Nanobody variants against a bacterial thioredoxin family protein

The target is a thioredoxin family protein from bacteria: MPTPRIELLWWPGCPSHPRAKTMLAEALREHGLDPERIEARQVLTLEEARAEAFVGSPTIRISGVDIAPPDDPTPALTCRLYFDRDGRPGPLPDPRDLRDALDRAISTA

The starting nanobody, numbered sequentially along the chain: EVQLVESGGGLVQPGGSLTLSCAASGFSSDDYWDAWYRQAPGKKRELVAAIALSGTIAYMDSVKGRFTISRDNAKNSVYLQMNSLRAEDTAVYYCARIDFGYMFTISWGQGTLVTVSS

A model of the two together, with the target as the first chain:
Amino acid sequence: MPTPRIELLWWPGCPSHPRAKTMLAEALREHGLDPERIEARQVLTLEEARAEAFVGSPTIRISGVDIAPPDDPTPALTCRLYFDRDGRPGPLPDPRDLRDALDRAISTA
Amino acid sequence: EVQLVESGGGLVQPGGSLTLSCAASGFSSDDYWDAWYRQAPGKKRELVAAIALSGTIAYMDSVKGRFTISRDNAKNSVYLQMNSLRAEDTAVYYCARIDFGYMFTISWGQGTLVTVSS
């Protein structure tokens, strides 16, 4: 059974990515997946952001699909504003959205 | 510390329009969003619209197409244009700065009341 592709895209102007990587690694371990398979890629310029369809830092994609699809897909070098399931703003996606995305990717792989 | 001062609230009839303004002063990092929240009596404070320093925008579903958030970086100000107002838009509206800098922090204004009534 193929392992889903796990991507972490980040911009160094936003300090959230180490915590995002930790959260992602924990979710992978819970699903029996190897955190060393995280493909971390730095996005430094707006041209790179356009090429990656990067809307802000951090971005987590599982099998090419953003775990929290943005309303505004415009590429940008910015900190990404996420909302938990209670609607509270934060610098990281809700861990439940990440776990659900992993569940879907594993069940369709 | 950032200080936020809202203005532009008032009484308006259904279908009407208002522009809210928020002037920011003091220290902020280079990584923040400005936002409008609202709180109706007996309800939780909820996000209405947010705009990043870069210009990326988010809206709650019920206001999409009716409200427009914008920034004037030279004035360090953020605006909410509210059109096609409905009775359910009645609330105290708060400006907020969501700063991603050294620590994730939210600073709040004092609020401005918007009343939509016949």

All structures and binding effects described here are predictions from computer-modelled complexes, not measurements.

1. Q: What is the predicted binding consequence of I57T? A: Improvement. In the binder's CDR2, I57 only grazes target D72, whereas T57 forms a backbone hydrogen bond with it. Because the bond uses the backbone, the side chain may help indirectly, by letting this stretch settle against the target loop. I57T is carried into the parent sequence, the best design so far.

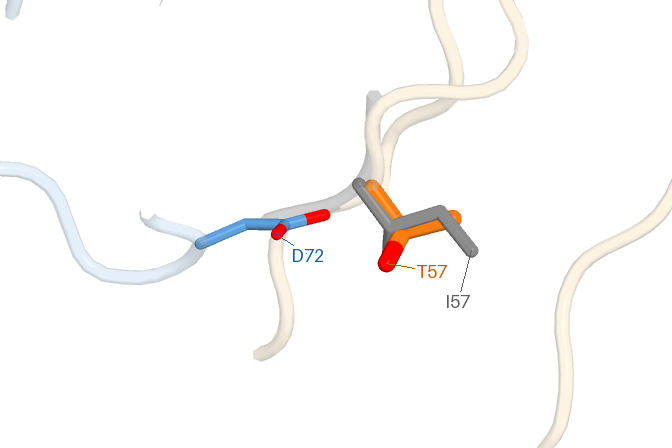
I57T beside target D72, with the old side chain in gray, the new one in orange and the target in blue. Dashes in these pictures mark polar contacts in a single prediction; some don't hold up in repeat predictions, and the text doesn't count them.

2. Q: Is S54N a neutral change as far as predicted binding goes? A: No, it is highly detrimental. S54 in CDR2 lightly brushes target A76 and T78, and with asparagine the binder has no reliable modelled placement. A larger polar group may fit poorly beside this target loop, though there are no new contacts to confirm that. S54 stays.

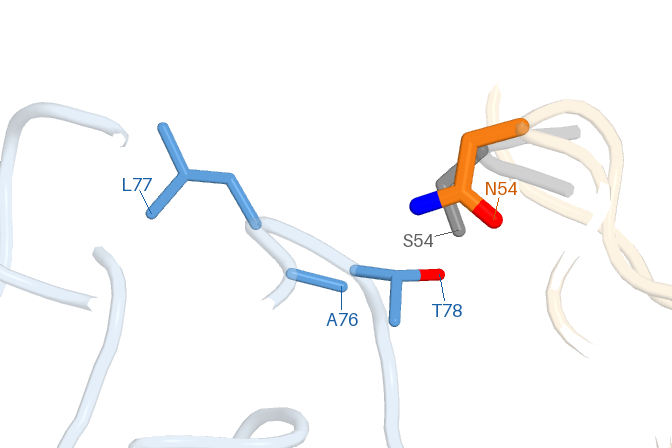
S54N with target A76, L77 and T78.

3. Q: Is the S54F design a predicted improvement over the parent sequence for binding the target? A: No, it is a predicted step backward. Phenylalanine rests against target L77, where serine only skims target A76 and T78. The added hydrophobic contact brings no net benefit, which suggests that the site suits a small residue. The change is dropped.

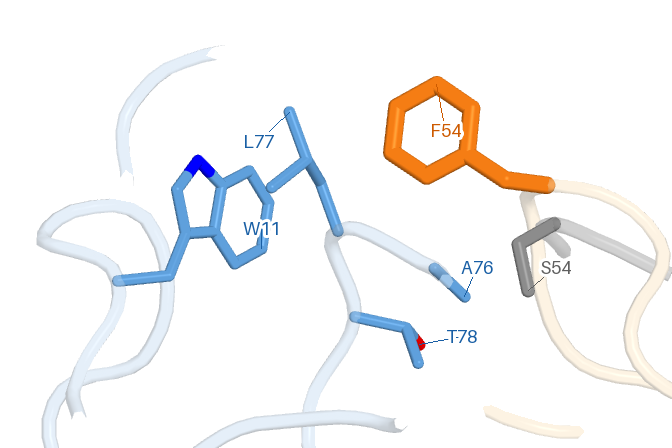
S54F with target W11, A76, L77 and T78.

4. Q: W33H: good idea or bad idea for binding? A: Bad idea; predicted binding drops sharply. W33 in CDR1 hydrogen-bonds to the backbone of target C79 and lies against target L81, while the histidine design finds no dependable pose. Tryptophan's pairing of a hydrogen-bond donor with a broad nonpolar ring is probably hard to replace. W33 is retained.

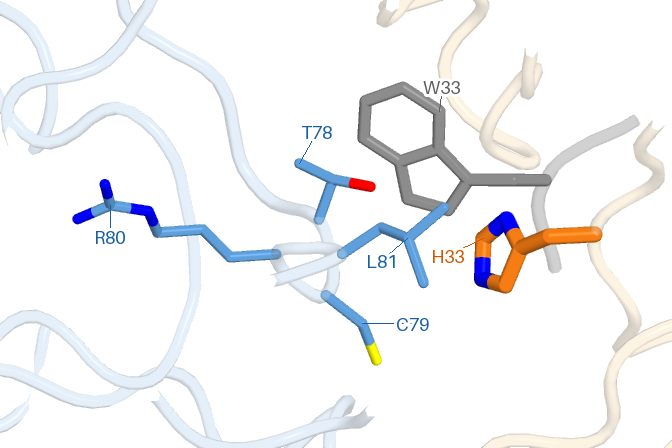
W33H with target T78, C79, R80 and L81.

5. Q: Is the S54D design predicted to bind less well than the parent sequence? A: Yes, much weaker binding is predicted. Serine's light touch on target A76 and T78 gives way to a complex that cannot be modelled with confidence. Charge alone is an unlikely cause, since neutral asparagine also fares very badly. Both may crowd the loop with polar groups that lack partners, without the packing that partly compensates for phenylalanine. Serine remains.

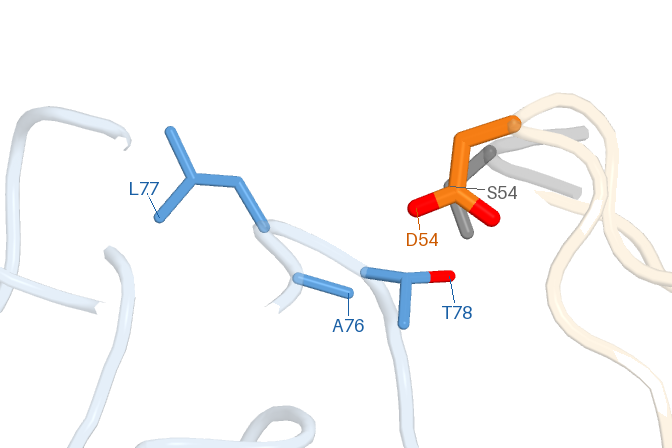
S54D with target A76, L77 and T78.

6. Q: How would you briefly describe the predicted binding consequence of A58T? A: A large improvement. A58 in CDR2 hardly reaches target D71, but T58 hydrogen-bonds to it. A hydroxyl is a natural partner for aspartate, although the gain may come more generally from a side chain big enough to engage the target. A58T joins I57T in the parent sequence.

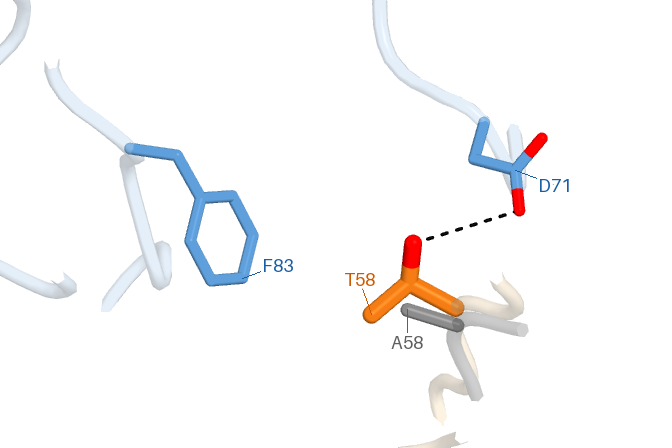
A58T with target D71 and F83.

7. Q: Is M103E expected to be neutral for binding? A: Yes, about neutral. Neither methionine nor glutamate at this CDR3 position keeps a lasting contact with the target, which may be why the new charge is tolerated. Elsewhere, binder I106 loses its contact with target P89 at no evident cost. The parent sequence keeps M103.

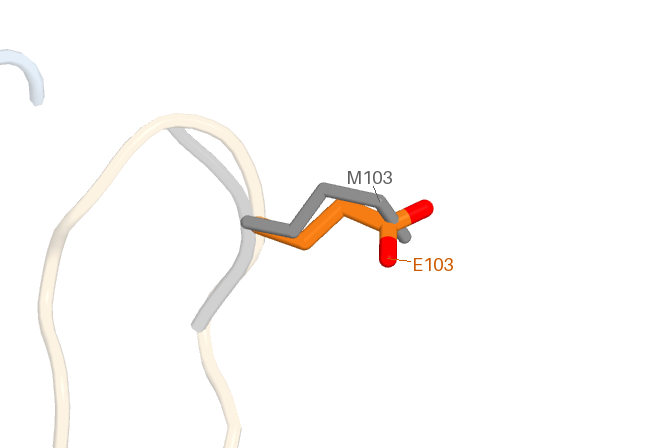
M103E, with no target residue near enough to be drawn.

8. Q: Is the D31V design predicted to improve on the parent sequence for binding the target? A: Yes, an improvement is predicted. In CDR1, both D31 and V31 sit against target W11 and C79, so the partners are the same. Valine plausibly suits these largely nonpolar neighbors better than a carboxylate, which is costly to shield from water. Binder I106 again slips off target P89. D31V is carried forward with I57T/A58T.

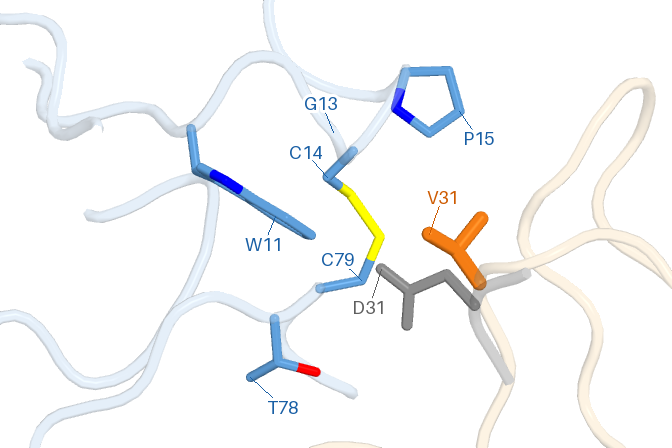
D31V with target W11, G13, C14, P15, T78 and C79.

9. Q: Is W33V a good or a bad idea for binding? A: A bad one; computed binding falls steeply. Valine cannot make tryptophan's hydrogen bond to the backbone of target C79, and it scarcely reaches target L81. Binder I106 regains target P89, but binder T56 loses its packing against target D72 and binder T58 its bond to target D71. These losses suggest that W33 also helps hold CDR2 against the target. W33 stays.

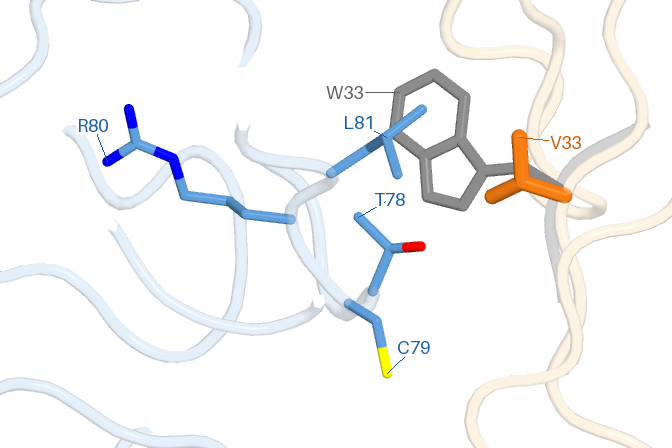
W33V with target T78, C79, R80 and L81.

10. Q: Is the A52R design expected to bind the target less well than the parent sequence? A: Yes, far weaker binding is expected. A52 in CDR2 just brushes target T78. With arginine the binder adopts a different pose, in which R52 makes only glancing contact with target D71 and D72 and forms no salt bridge to either. The long, charged side chain probably does not fit the original arrangement. Alanine is kept.

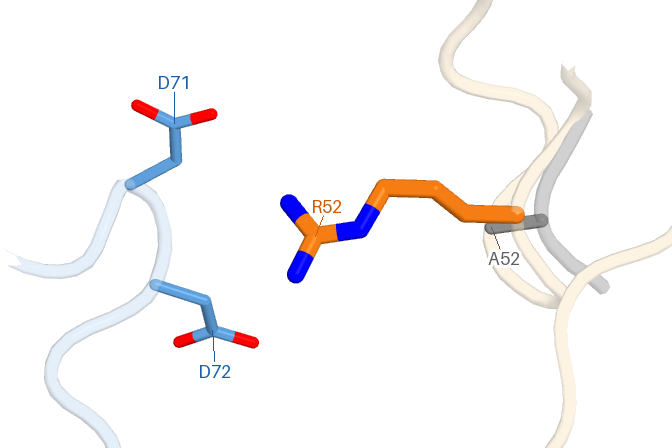
A52R with target D71 and D72, the old binder superimposed on the new pose.

11. Q: In a word or two, what is the predicted binding consequence of T58Y? A: Essentially none. T58 hydrogen-bonds to target D71, whereas Y58 leans on target F83, in a strand. Aromatic packing seems to make up for the lost bond, so this CDR2 position appears to have more than one useful partner. The parent sequence retains T58.

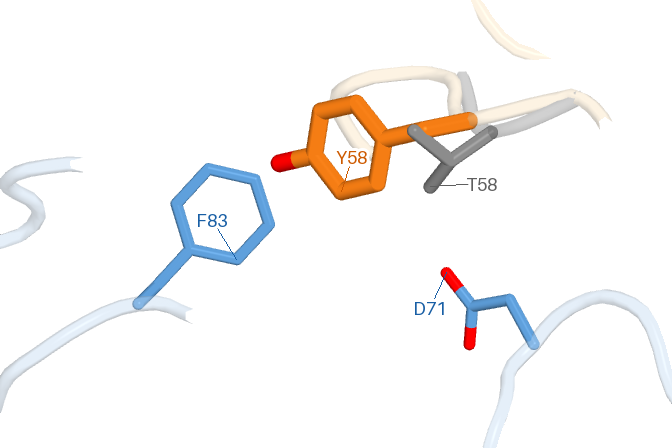
T58Y with target D71 and F83.

12. Q: As far as modelled binding goes, is Y59A a neutral change? A: Yes, roughly neutral. Y59 in CDR2 has only marginal contact with target D71, and A59 makes a backbone hydrogen bond to that residue. Either the ring contributes little or the new bond offsets its removal; the contacts do not settle which. The change is not adopted.

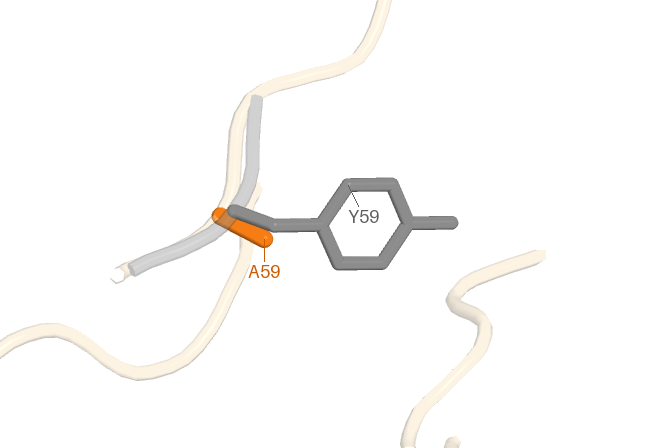
Y59A, with no target residue close enough to be shown.

13. Q: Is the T57Y design an improvement over the parent sequence? A: No, its predicted binding is on par. Y57 preserves the backbone hydrogen bond from CDR2 to target D72 and adds packing against the same residue. Two very different side chains share the bond and perform alike, which suggests that backbone placement matters more here than side-chain size. T57 remains.

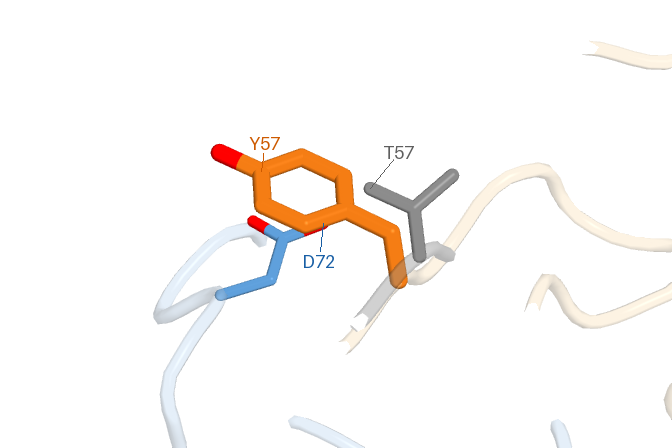
T57Y with target D72.

14. Q: What about W33H now that the parent sequence carries D31V/I57T/A58T: good idea or bad? A: Bad idea; predicted binding again drops sharply. This time H33 keeps the hydrogen bond to the backbone of target C79 and adds one to target T78, but the packing against target L81 is gone. Binder T56 and T57 also lose their contacts with target D72, and binder T58 its bond to target D71. Hydrogen bonding alone apparently cannot replace the large ring. W33 is kept.

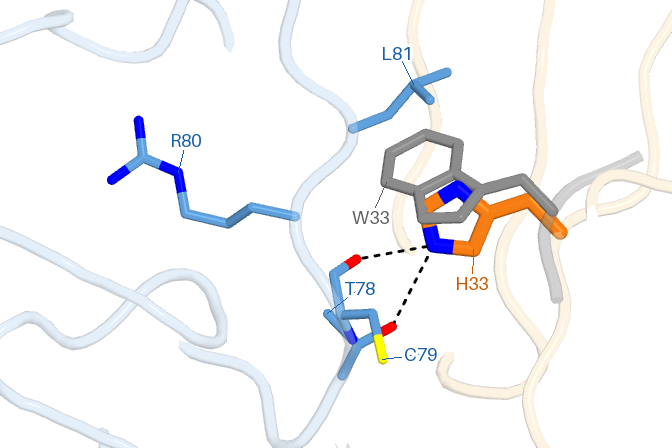
W33H with target T78, C79, R80 and L81.

15. Q: Is the F100H design predicted to bind less well than the parent sequence? A: Yes, weaker binding is predicted. F100 in CDR3 nestles among target C79, R80, L81 and P91. H100 still lies against target C79 and P91 and hydrogen-bonds to the backbone of target R80, but it no longer packs with target R80 or L81. The smaller, more polar ring likely gives up more than its bond returns. F100 stays.

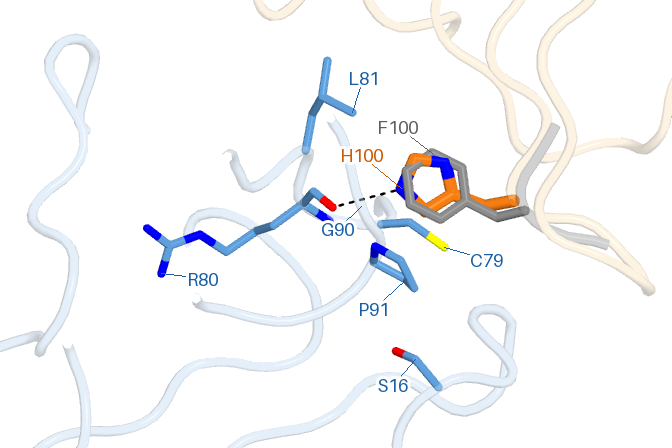
F100H with target S16, C79, R80, L81, G90 and P91.

16. Q: Put briefly, what is the computed binding consequence of T58V? A: Little or none. Valine resembles threonine in shape but lacks the hydroxyl, and it trades the hydrogen bond to target D71 for contact with target F83. As with tyrosine, this implies that either interaction can serve at this CDR2 position. T58 is retained.

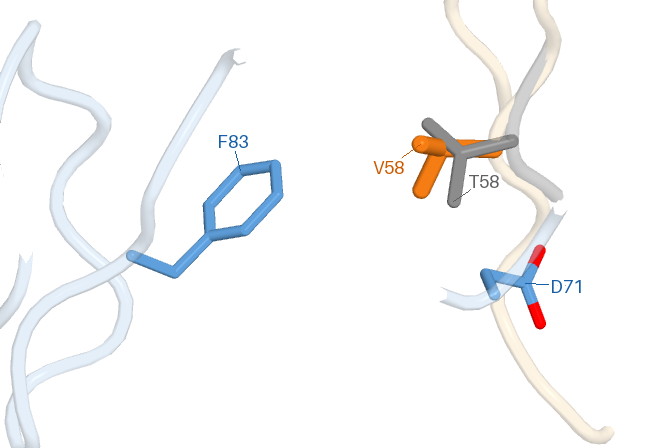
T58V with target D71 and F83.

The best design overall is D31V/I57T/A58T, which has a confidently modelled interface and is predicted to bind far better than the start: EVQLVESGGGLVQPGGSLTLSCAASGFSSDVYWDAWYRQAPGKKRELVAAIALSGTTTYMDSVKGRFTISRDNAKNSVYLQMNSLRAEDTAVYYCARIDFGYMFTISWGQGTLVTVSS

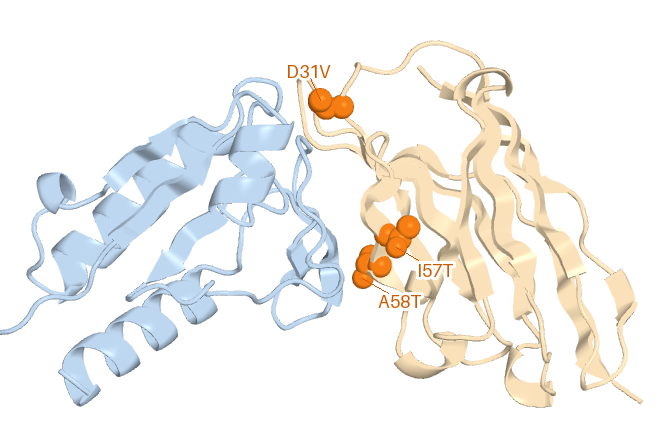
The whole final complex, with the target in pale blue, the binder in pale orange and the side chains that differ from the start as orange spheres.

The predictions favor a binder that covers the target loop around C79 and L81 with large aromatic side chains. Binder W33 supplies both packing and a hydrogen bond to the target backbone, and binder F100 extends the packing to target P91. Nearby, nonpolar valine is preferred to aspartate at binder position 31, facing target W11 and C79. Binder L47 on target F83, I98 on target L81, F104 on target P89 through P91, and the K64 salt bridge to target D71 also form part of the modelled interface, though no change tests them.

Along the target's acidic D71 and D72, the predictions favor a residue at binder position 57 that allows the backbone bond, as threonine and tyrosine do. Binder position 58 does well with a side chain that reaches target D71 or F83, whether threonine, valine or tyrosine. Binder positions 59 and 103 each tolerate the one change tried. The predictions argue against replacing the small binder residues A52 and S54 with larger ones, against histidine or valine at binder position 33, and against histidine at binder position 100, even where it adds a hydrogen bond.